# Side-chain changes in a minibinder against a molybdate transporter ATP-binding protein

The target is the ATP-binding protein of a bacterial molybdate transport system, or possibly one domain of it. The site is a surface of helices and loops in which leucine, methionine and phenylalanine side chains lie alongside charged residues. The binder is a helical miniprotein of 94 residues.

Target sequence: MFVISRTASSHSEASMHPRTAPKATARTISCDIDTRVTAPGAEFRLQARFEAPGRRIALFGPSGSGKSLTLMALAGLLKPQRGRIEVCGRTFLDTASGVNVQARRRNIGMLFQDYALFPHLTVRDNVSFALKPIFGPLKAAHRERVDELLELCGLTALEGRRPAQISGGQRQRTALARALAPSPDLLLLDEPFTALDQPLRERMRAELFDILERFDIPMVMVSHDLEDVDHFAQTLVAFGHGRVLSVIDYEARRKSESPRQILDPLFLAAQTQAG

Starting binder sequence: SEERRRRERRRLMLRFKILFLINLFLAQDDDFTEDDADYVLKYVESKKPDEDPEEYVKRFEEELKKEYKSEYKIEALEEVLKDLLPFKKSEERR

Computed backbone of the complex, before any changes:
Amino acid sequence: MFVISRTASSHSEASMHPRTAPKATARTISCDIDTRVTAPGAEFRLQARFEAPGRRIALFGPSGSGKSLTLMALAGLLKPQRGRIEVCGRTFLDTASGVNVQARRRNIGMLFQDYALFPHLTVRDNVSFALKPIFGPLKAAHRERVDELLELCGLTALEGRRPAQISGGQRQRTALARALAPSPDLLLLDEPFTALDQPLRERMRAELFDILERFDIPMVMVSHDLEDVDHFAQTLVAFGHGRVLSVIDYEARRKSESPRQILDPLFLAAQTQAG
Amino acid sequence: SEERRRRERRRLMLRFKILFLINLFLAQDDDFTEDDADYVLKYVESKKPDEDPEEYVKRFEEELKKEYKSEYKIEALEEVLKDLLPFKKSEERR
């Protein structure tokens, strides 16, 4: 047995769970960033400073509050002007020392709001996309991984169809399977239910979270929806006006308070400071 | 204005989507940068509403060949462009 390919991660053959999923420390996410995000005629300042323990972390707040930008910074898609990001003990960004791990090397899976599936590729081709070498066929271990993800996400019978030929929920599960294919250490979910038809959201929410329970990795979800947060969050990070307003042990609070008692005041506070 | 801020936020989110899609291609090629994402974004924004989608894509391919040497990079950026264009978002029932 020879270990020549040190740059390729080819160890995960069978398990849906990483064998050594990063163990949650007292803080799964440590974030302290300050950046201006500028386009012609508009500027937004994000000052996100928080420590979030737990394996199910929700970034909660109104549209434009900075929650999605923070998710992009965690993913490495937004490079902050200044700050530090640490995920499960690993430093992704430290501007003072010049550390900036590239997005593709952070080992993060991401599910975008509109799923971002390639419309000309099949379900199988979308799921296997990041595992496929430039030249040649998918390796046997990776084919087995893709087969397992397709089965777990209920996509096996649909593997030859294209995104236009399947439902919104099936597209979501395809994007999820794609995000999980490289065996990520962290999963990011950007407004995962906003693109779904309103009458189907409750069922799709239950189905997605049932699938996610099968994976022993930390997850961060951005949402402004109380039901999304209540089904998902152990820890809540509340955003308003480009800042973190509070970090709440949501699971503990839910033992004595309803979702509205916890979340409505945070949403109101986020709105009244800027209108 | 509020309309301007909404338009700029949509543009920023589109840029992140382009970067995400480009990073899906990067398993074996480190050439892609934020400049590539900005190039695609500017080109998407240049499309006129009534322009023939196939002529538009062909024109993009020709411009890419002037700027890029890597056939893989050209193909990747073209695929990203095709994913972003409205004419590729046909719905299928059932």

In the starting design, binder helix 1 supplies most of the interface. It runs from the target's V37 and A39, past L69, M72, L77 and L78, to F118, F129 and R104. Binder helix 4 meets the target's P119, H120 and I134.

All structures and outcomes here are computed predictions, and real binding may differ. Each mutant is made from, and compared with, the template, meaning the best design up to that point.

## Helix 1 and the far end of helix 4

Predicted binding by the A27R/F87Y mutant surpasses that of the starting template, and both changes are carried forward. In helix 1, A27 only grazes the target's A130, whereas the longer R27 reaches the target's I134. In helix 4, F87 has no consistent partner, while Y87 lies against the target's P119, P163 and A164. Either new contact could help, but the changes arrive together and the binder also shifts on the target, so neither can be credited alone.

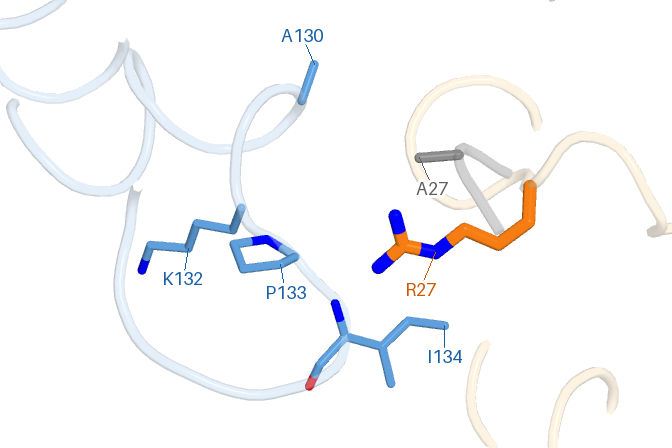
The binder's A27R change, with the old side chain in gray, the new one in orange and target residues A130, K132, P133 and I134 in blue. Dashes in these pictures mark polar contacts in a single prediction; only those that persist from model to model count as bonds in the text.

The L24E substitution reduces predicted affinity for the target and is not kept. L24, in helix 1, rests on the target's F118 and F129, and glutamate retains only the contact with F129. The likely cost is that of placing a carboxylate, which is best surrounded by water, against an aromatic surface.

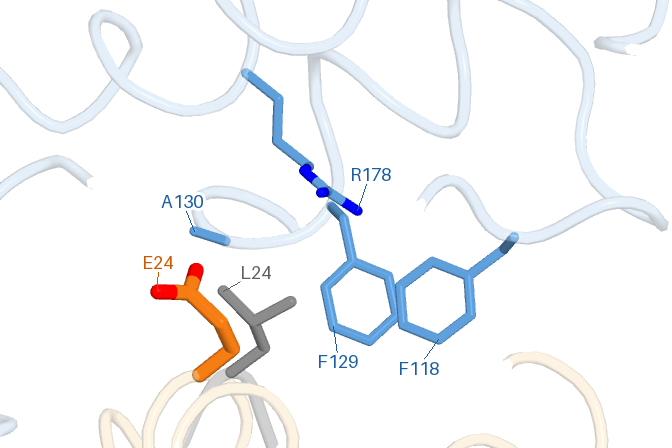
The L24E change beside target residues F118, F129, A130 and R178.

When it comes to L26V with E34K, modelled binding gets worse, and the template stands. L26 in helix 1 leans on the target's R104, while E34, in the following loop, makes no lasting contact. The mutant cannot be placed on the target with confidence, so its contacts are unknown. Valine is shorter than leucine and less suited to a helix, and E34K reverses a charge, so either change could be responsible.

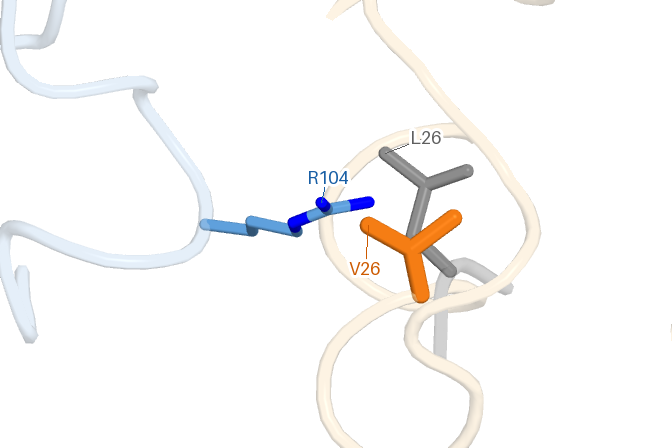
The L26V change next to target residue R104.

Predicted binding by the R4K/F16M mutant trails that of the template, and both helix 1 changes are dropped. Position 4 exchanges a contact with the target's G41 for one with A42. The ring of F16 sits among the target's L69, M72, L77 and L78, and methionine keeps these partners except for L69. A flexible chain may fill this hydrophobic patch less completely than a broad ring, although an effect of R4K cannot be excluded.

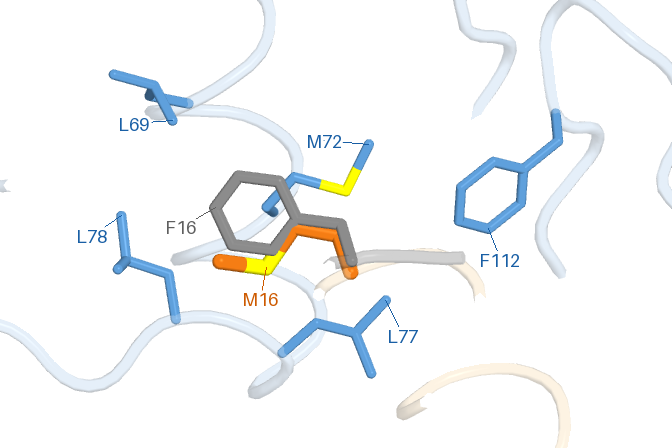
The F16M change among target residues L69, M72, L77, L78 and F112.

The paired L19M and F25P substitutions are about neutral with respect to predicted affinity, and neither is adopted. Binder position 19 brushes the target's L77 as either leucine or methionine. At position 25, proline keeps the contact with the target's F129 but gives up F118. Elsewhere, the binder's N23 gains a contact with the target's A103, and its L26 leaves the target's R104 for A130, with which it forms a backbone hydrogen bond. The binder's K17 stops packing against the target's D114. These gains and losses may offset each other, even though proline usually disturbs a helix.

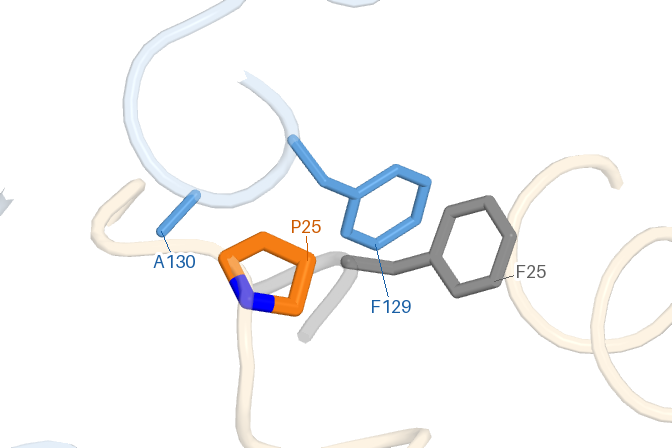
The F25P change near target residues F129 and A130, with the old binder superimposed on the new pose.

## The surface around the target's R104

With N23E, modelled binding gets much better, and this mutant becomes the template. N23, in helix 1, only skims the target's L77, A103 and R104. E23 settles against A103 and R104 and forms a salt bridge with the arginine. Glutamate is one carbon longer than asparagine and negatively charged, which plausibly gives it both the reach and the chemistry for this partner.

The binder also moves on the target. Its E8, F20 and L24 gain contacts with the target's P40, L77 and A130, respectively. Its F20 leaves the target's A116, and its L24 and F25 leave the target's F118. The improvement belongs to N23E, but may reflect this repositioning as well as the salt bridge.

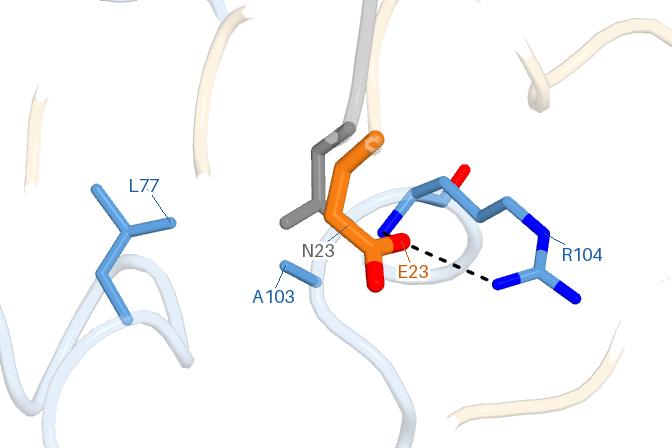
The N23E change with target residues L77, A103 and R104.

## The first half of helix 1 and the loop after the helix

Predicted binding by the F16L/F32I mutant falls far behind that of the template, which is retained. In the template, F16 covers the target's L69, M72, L77 and L78, and the loop residue F32 makes a backbone hydrogen bond to the target's R104. No reliable arrangement of the complex emerges for the mutant. Leucine may be too small for the patch, or isoleucine may alter the shape of the loop, and the two effects cannot be separated.

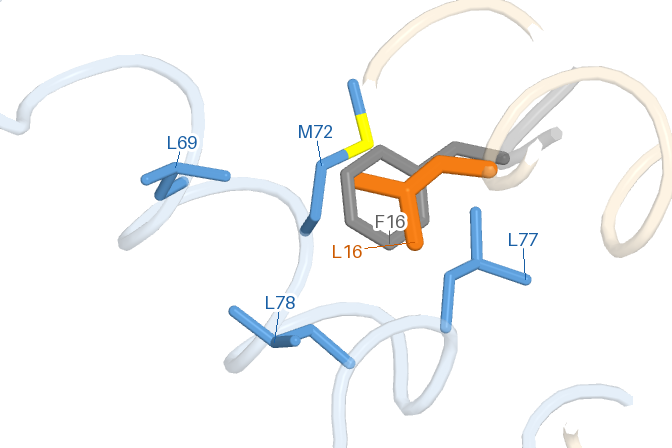
The F16L change among target residues L69, M72, L77 and L78.

The F16E substitution greatly reduces predicted affinity and is discarded. Of the target residues around the phenylalanine ring, glutamate touches only M72, losing L69, L77 and L78. Farther along helix 1, E23 loses its salt bridge to the target's R104, and R27 loses a contact with the target's A130. This single change shows that position 16 matters in the model. A charge probably fits poorly among these nonpolar side chains, and the disturbance appears to spread along the helix.

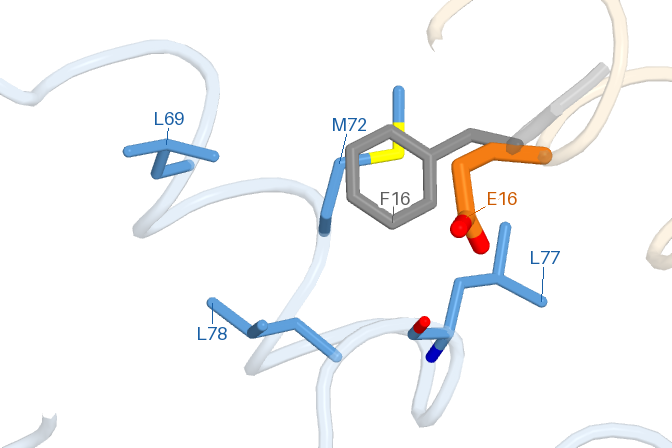
The F16E change facing target residues L69, M72, L77 and L78.

As for R9E with F32L, computed binding gets much worse, so the template is unchanged. Beforehand, R9 in helix 1 has only a glancing contact with the target's G64, and F32 bonds to the target's R104 through the backbone. The mutant's position on the target is uncertain, and the earlier contacts do not readily explain so large a loss. Both mutants that replace F32 fare badly, which hints that its ring supports the loop, but each carries another change.

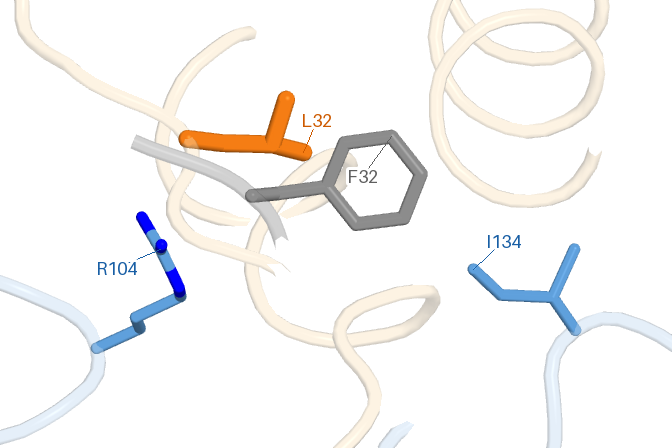
The F32L change near target residues R104 and I134, with the mutant superimposed on the earlier design's pose.

## The target loop around F118

Predicted binding by the P86H/Y87F mutant exceeds that of the template, and both changes are carried forward, returning position 87 to its original phenylalanine. At position 86 in helix 4, proline and histidine both lie against the target's H120. Y87 contacts the target's A116 and P119, whereas F87 contacts A116, L117 and F118. The binder's D83 and L84 also gain contacts with the target's F118, and its Y72 with the target's I134. Meanwhile its R27 and E79 lose the target's A130 and F135, respectively. Removing proline may make helix 4 more regular, and removing the hydroxyl may suit a nonpolar surface, but neither change is tested alone.

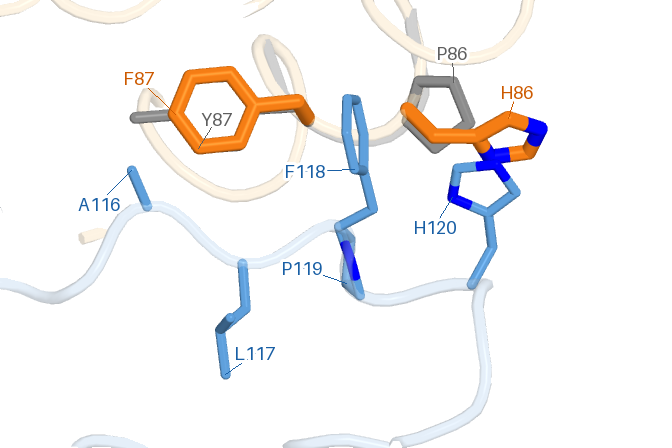
The Y87F and P86H changes along target residues A116, L117, F118, P119 and H120.

The L21T substitution sharply lowers expected affinity and is not kept. L21, in helix 1, rests on the target's F118, and threonine touches both F118 and F129. The losses appear elsewhere, as the binder's K17, L24 and D83 no longer pack against the target's D114, R178 and F118, respectively. Threonine is smaller, more polar and less favorable in a helix than leucine, so it may alter how both helices sit despite its added local contact.

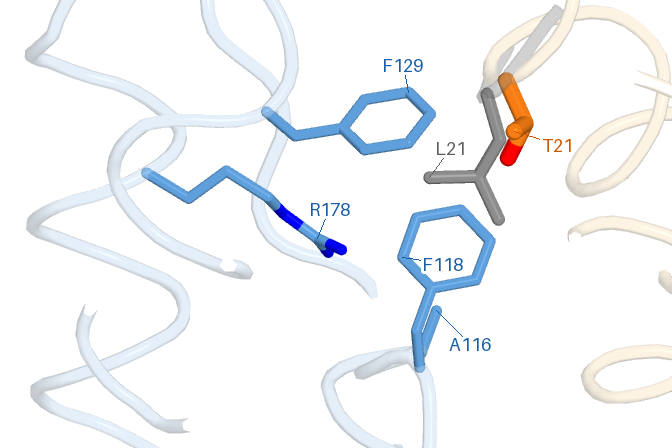
The L21T change with target residues A116, F118, F129 and R178.

## The surface around the target's L77

In the case of F16L with L26F, modelled binding gets much worse, and neither change is retained. In the template, F16 occupies its usual hydrophobic patch, and L26 is only marginally in contact with the target's R104. The prediction gives no dependable placement for the mutant. The result agrees with the earlier mutant containing F16L and suggests that leucine is a poor stand-in for the ring, though added bulk at position 26 could also contribute.

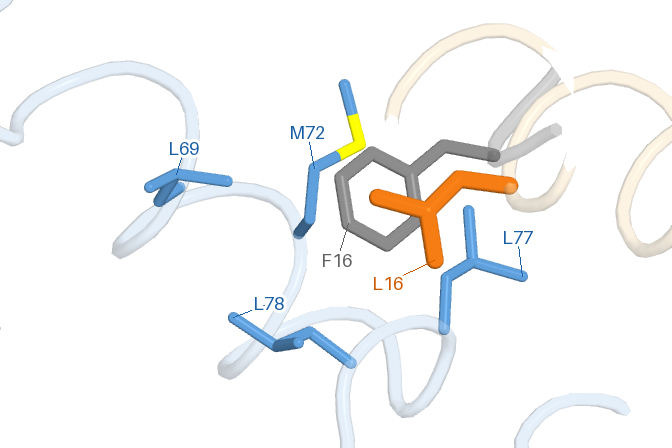
The F16L change beside target residues L69, M72, L77 and L78.

Predicted binding by the F20W mutant resembles that of the template, so phenylalanine stays. F20, in helix 1, contacts the target's L77, M110 and F112. Tryptophan keeps these and extends to I108 and G109, while the binder's D30 loses its backbone hydrogen bond to the target's R105. There appears to be room for a larger ring, but the wider contact brings no clear net benefit.

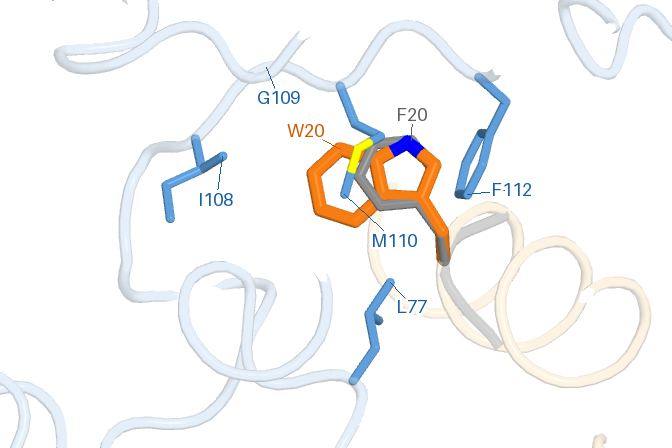
The F20W change with target residues L77, I108, G109, M110 and F112.

The L19K substitution is essentially neutral with respect to predicted affinity and is not adopted. Leucine and lysine both lie against the target's L77. Lysine can probably supply this contact through its hydrocarbon stem while leaving its charge in water, as would suit a partly exposed position on helix 1.

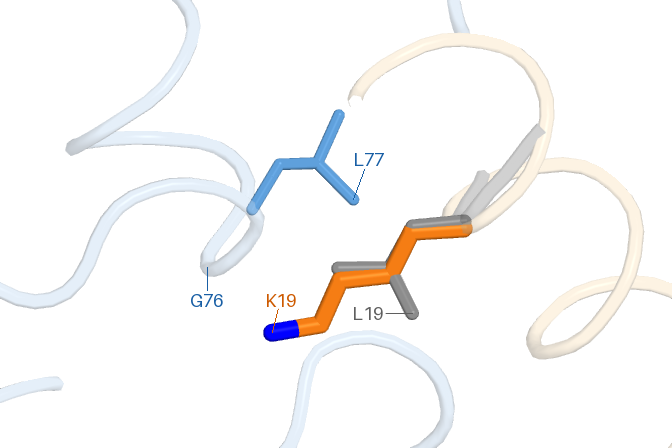
The L19K change next to target residues G76 and L77.

## The interface as a whole

The best design is the template established by the P86H/Y87F mutant. It differs from the start by N23E, A27R and P86H, is predicted to bind far better, and has a confidently modelled interface.

Final binder sequence: SEERRRRERRRLMLRFKILFLIELFLRQDDDFTEDDADYVLKYVESKKPDEDPEEYVKRFEEELKKEYKSEYKIEALEEVLKDLLHFKKSEERR

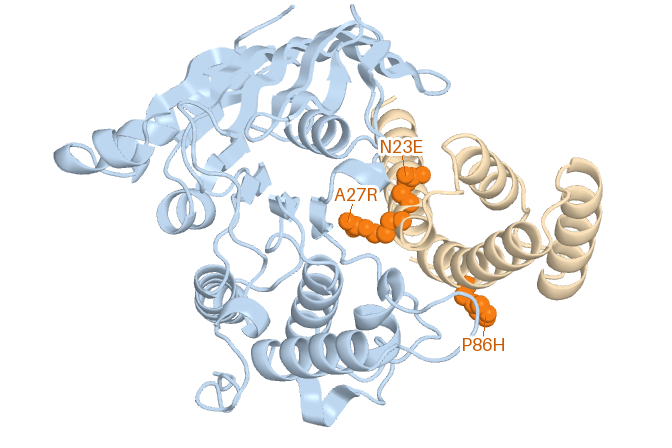
The whole final complex, with the target in pale blue, the binder in pale orange and the side chains that differ from the start as orange spheres.

The predictions favor a hydrophobic face on binder helix 1. This means phenylalanine at position 16 for the target's L69, M72, L77 and L78, and an aromatic ring, either phenylalanine or tryptophan, at 20 for the target's M110 and F112. Leucines at 21 and 24 suit the target's F118 and F129. Position 19 is more permissive.

Beside this face, the predictions favor glutamate at binder position 23, the clearest gain from a single change. It forms a salt bridge with the target's R104 when introduced, and in the final complex it packs against that residue and hydrogen-bonds to its backbone. The binder's K17 and R94 form salt bridges with the target's D114, though neither position is varied. The favored design also has R27 hydrogen-bonded to the target's N107, and H86 and F87 against the target loop from A116 to H120, with support only from paired changes.

The predictions argue against glutamate at binder positions 16 and 24 and against threonine at 21. Less certainly, because other changes accompany them, they also disfavor leucine or methionine at 16 and the replacement of F32 by leucine or isoleucine.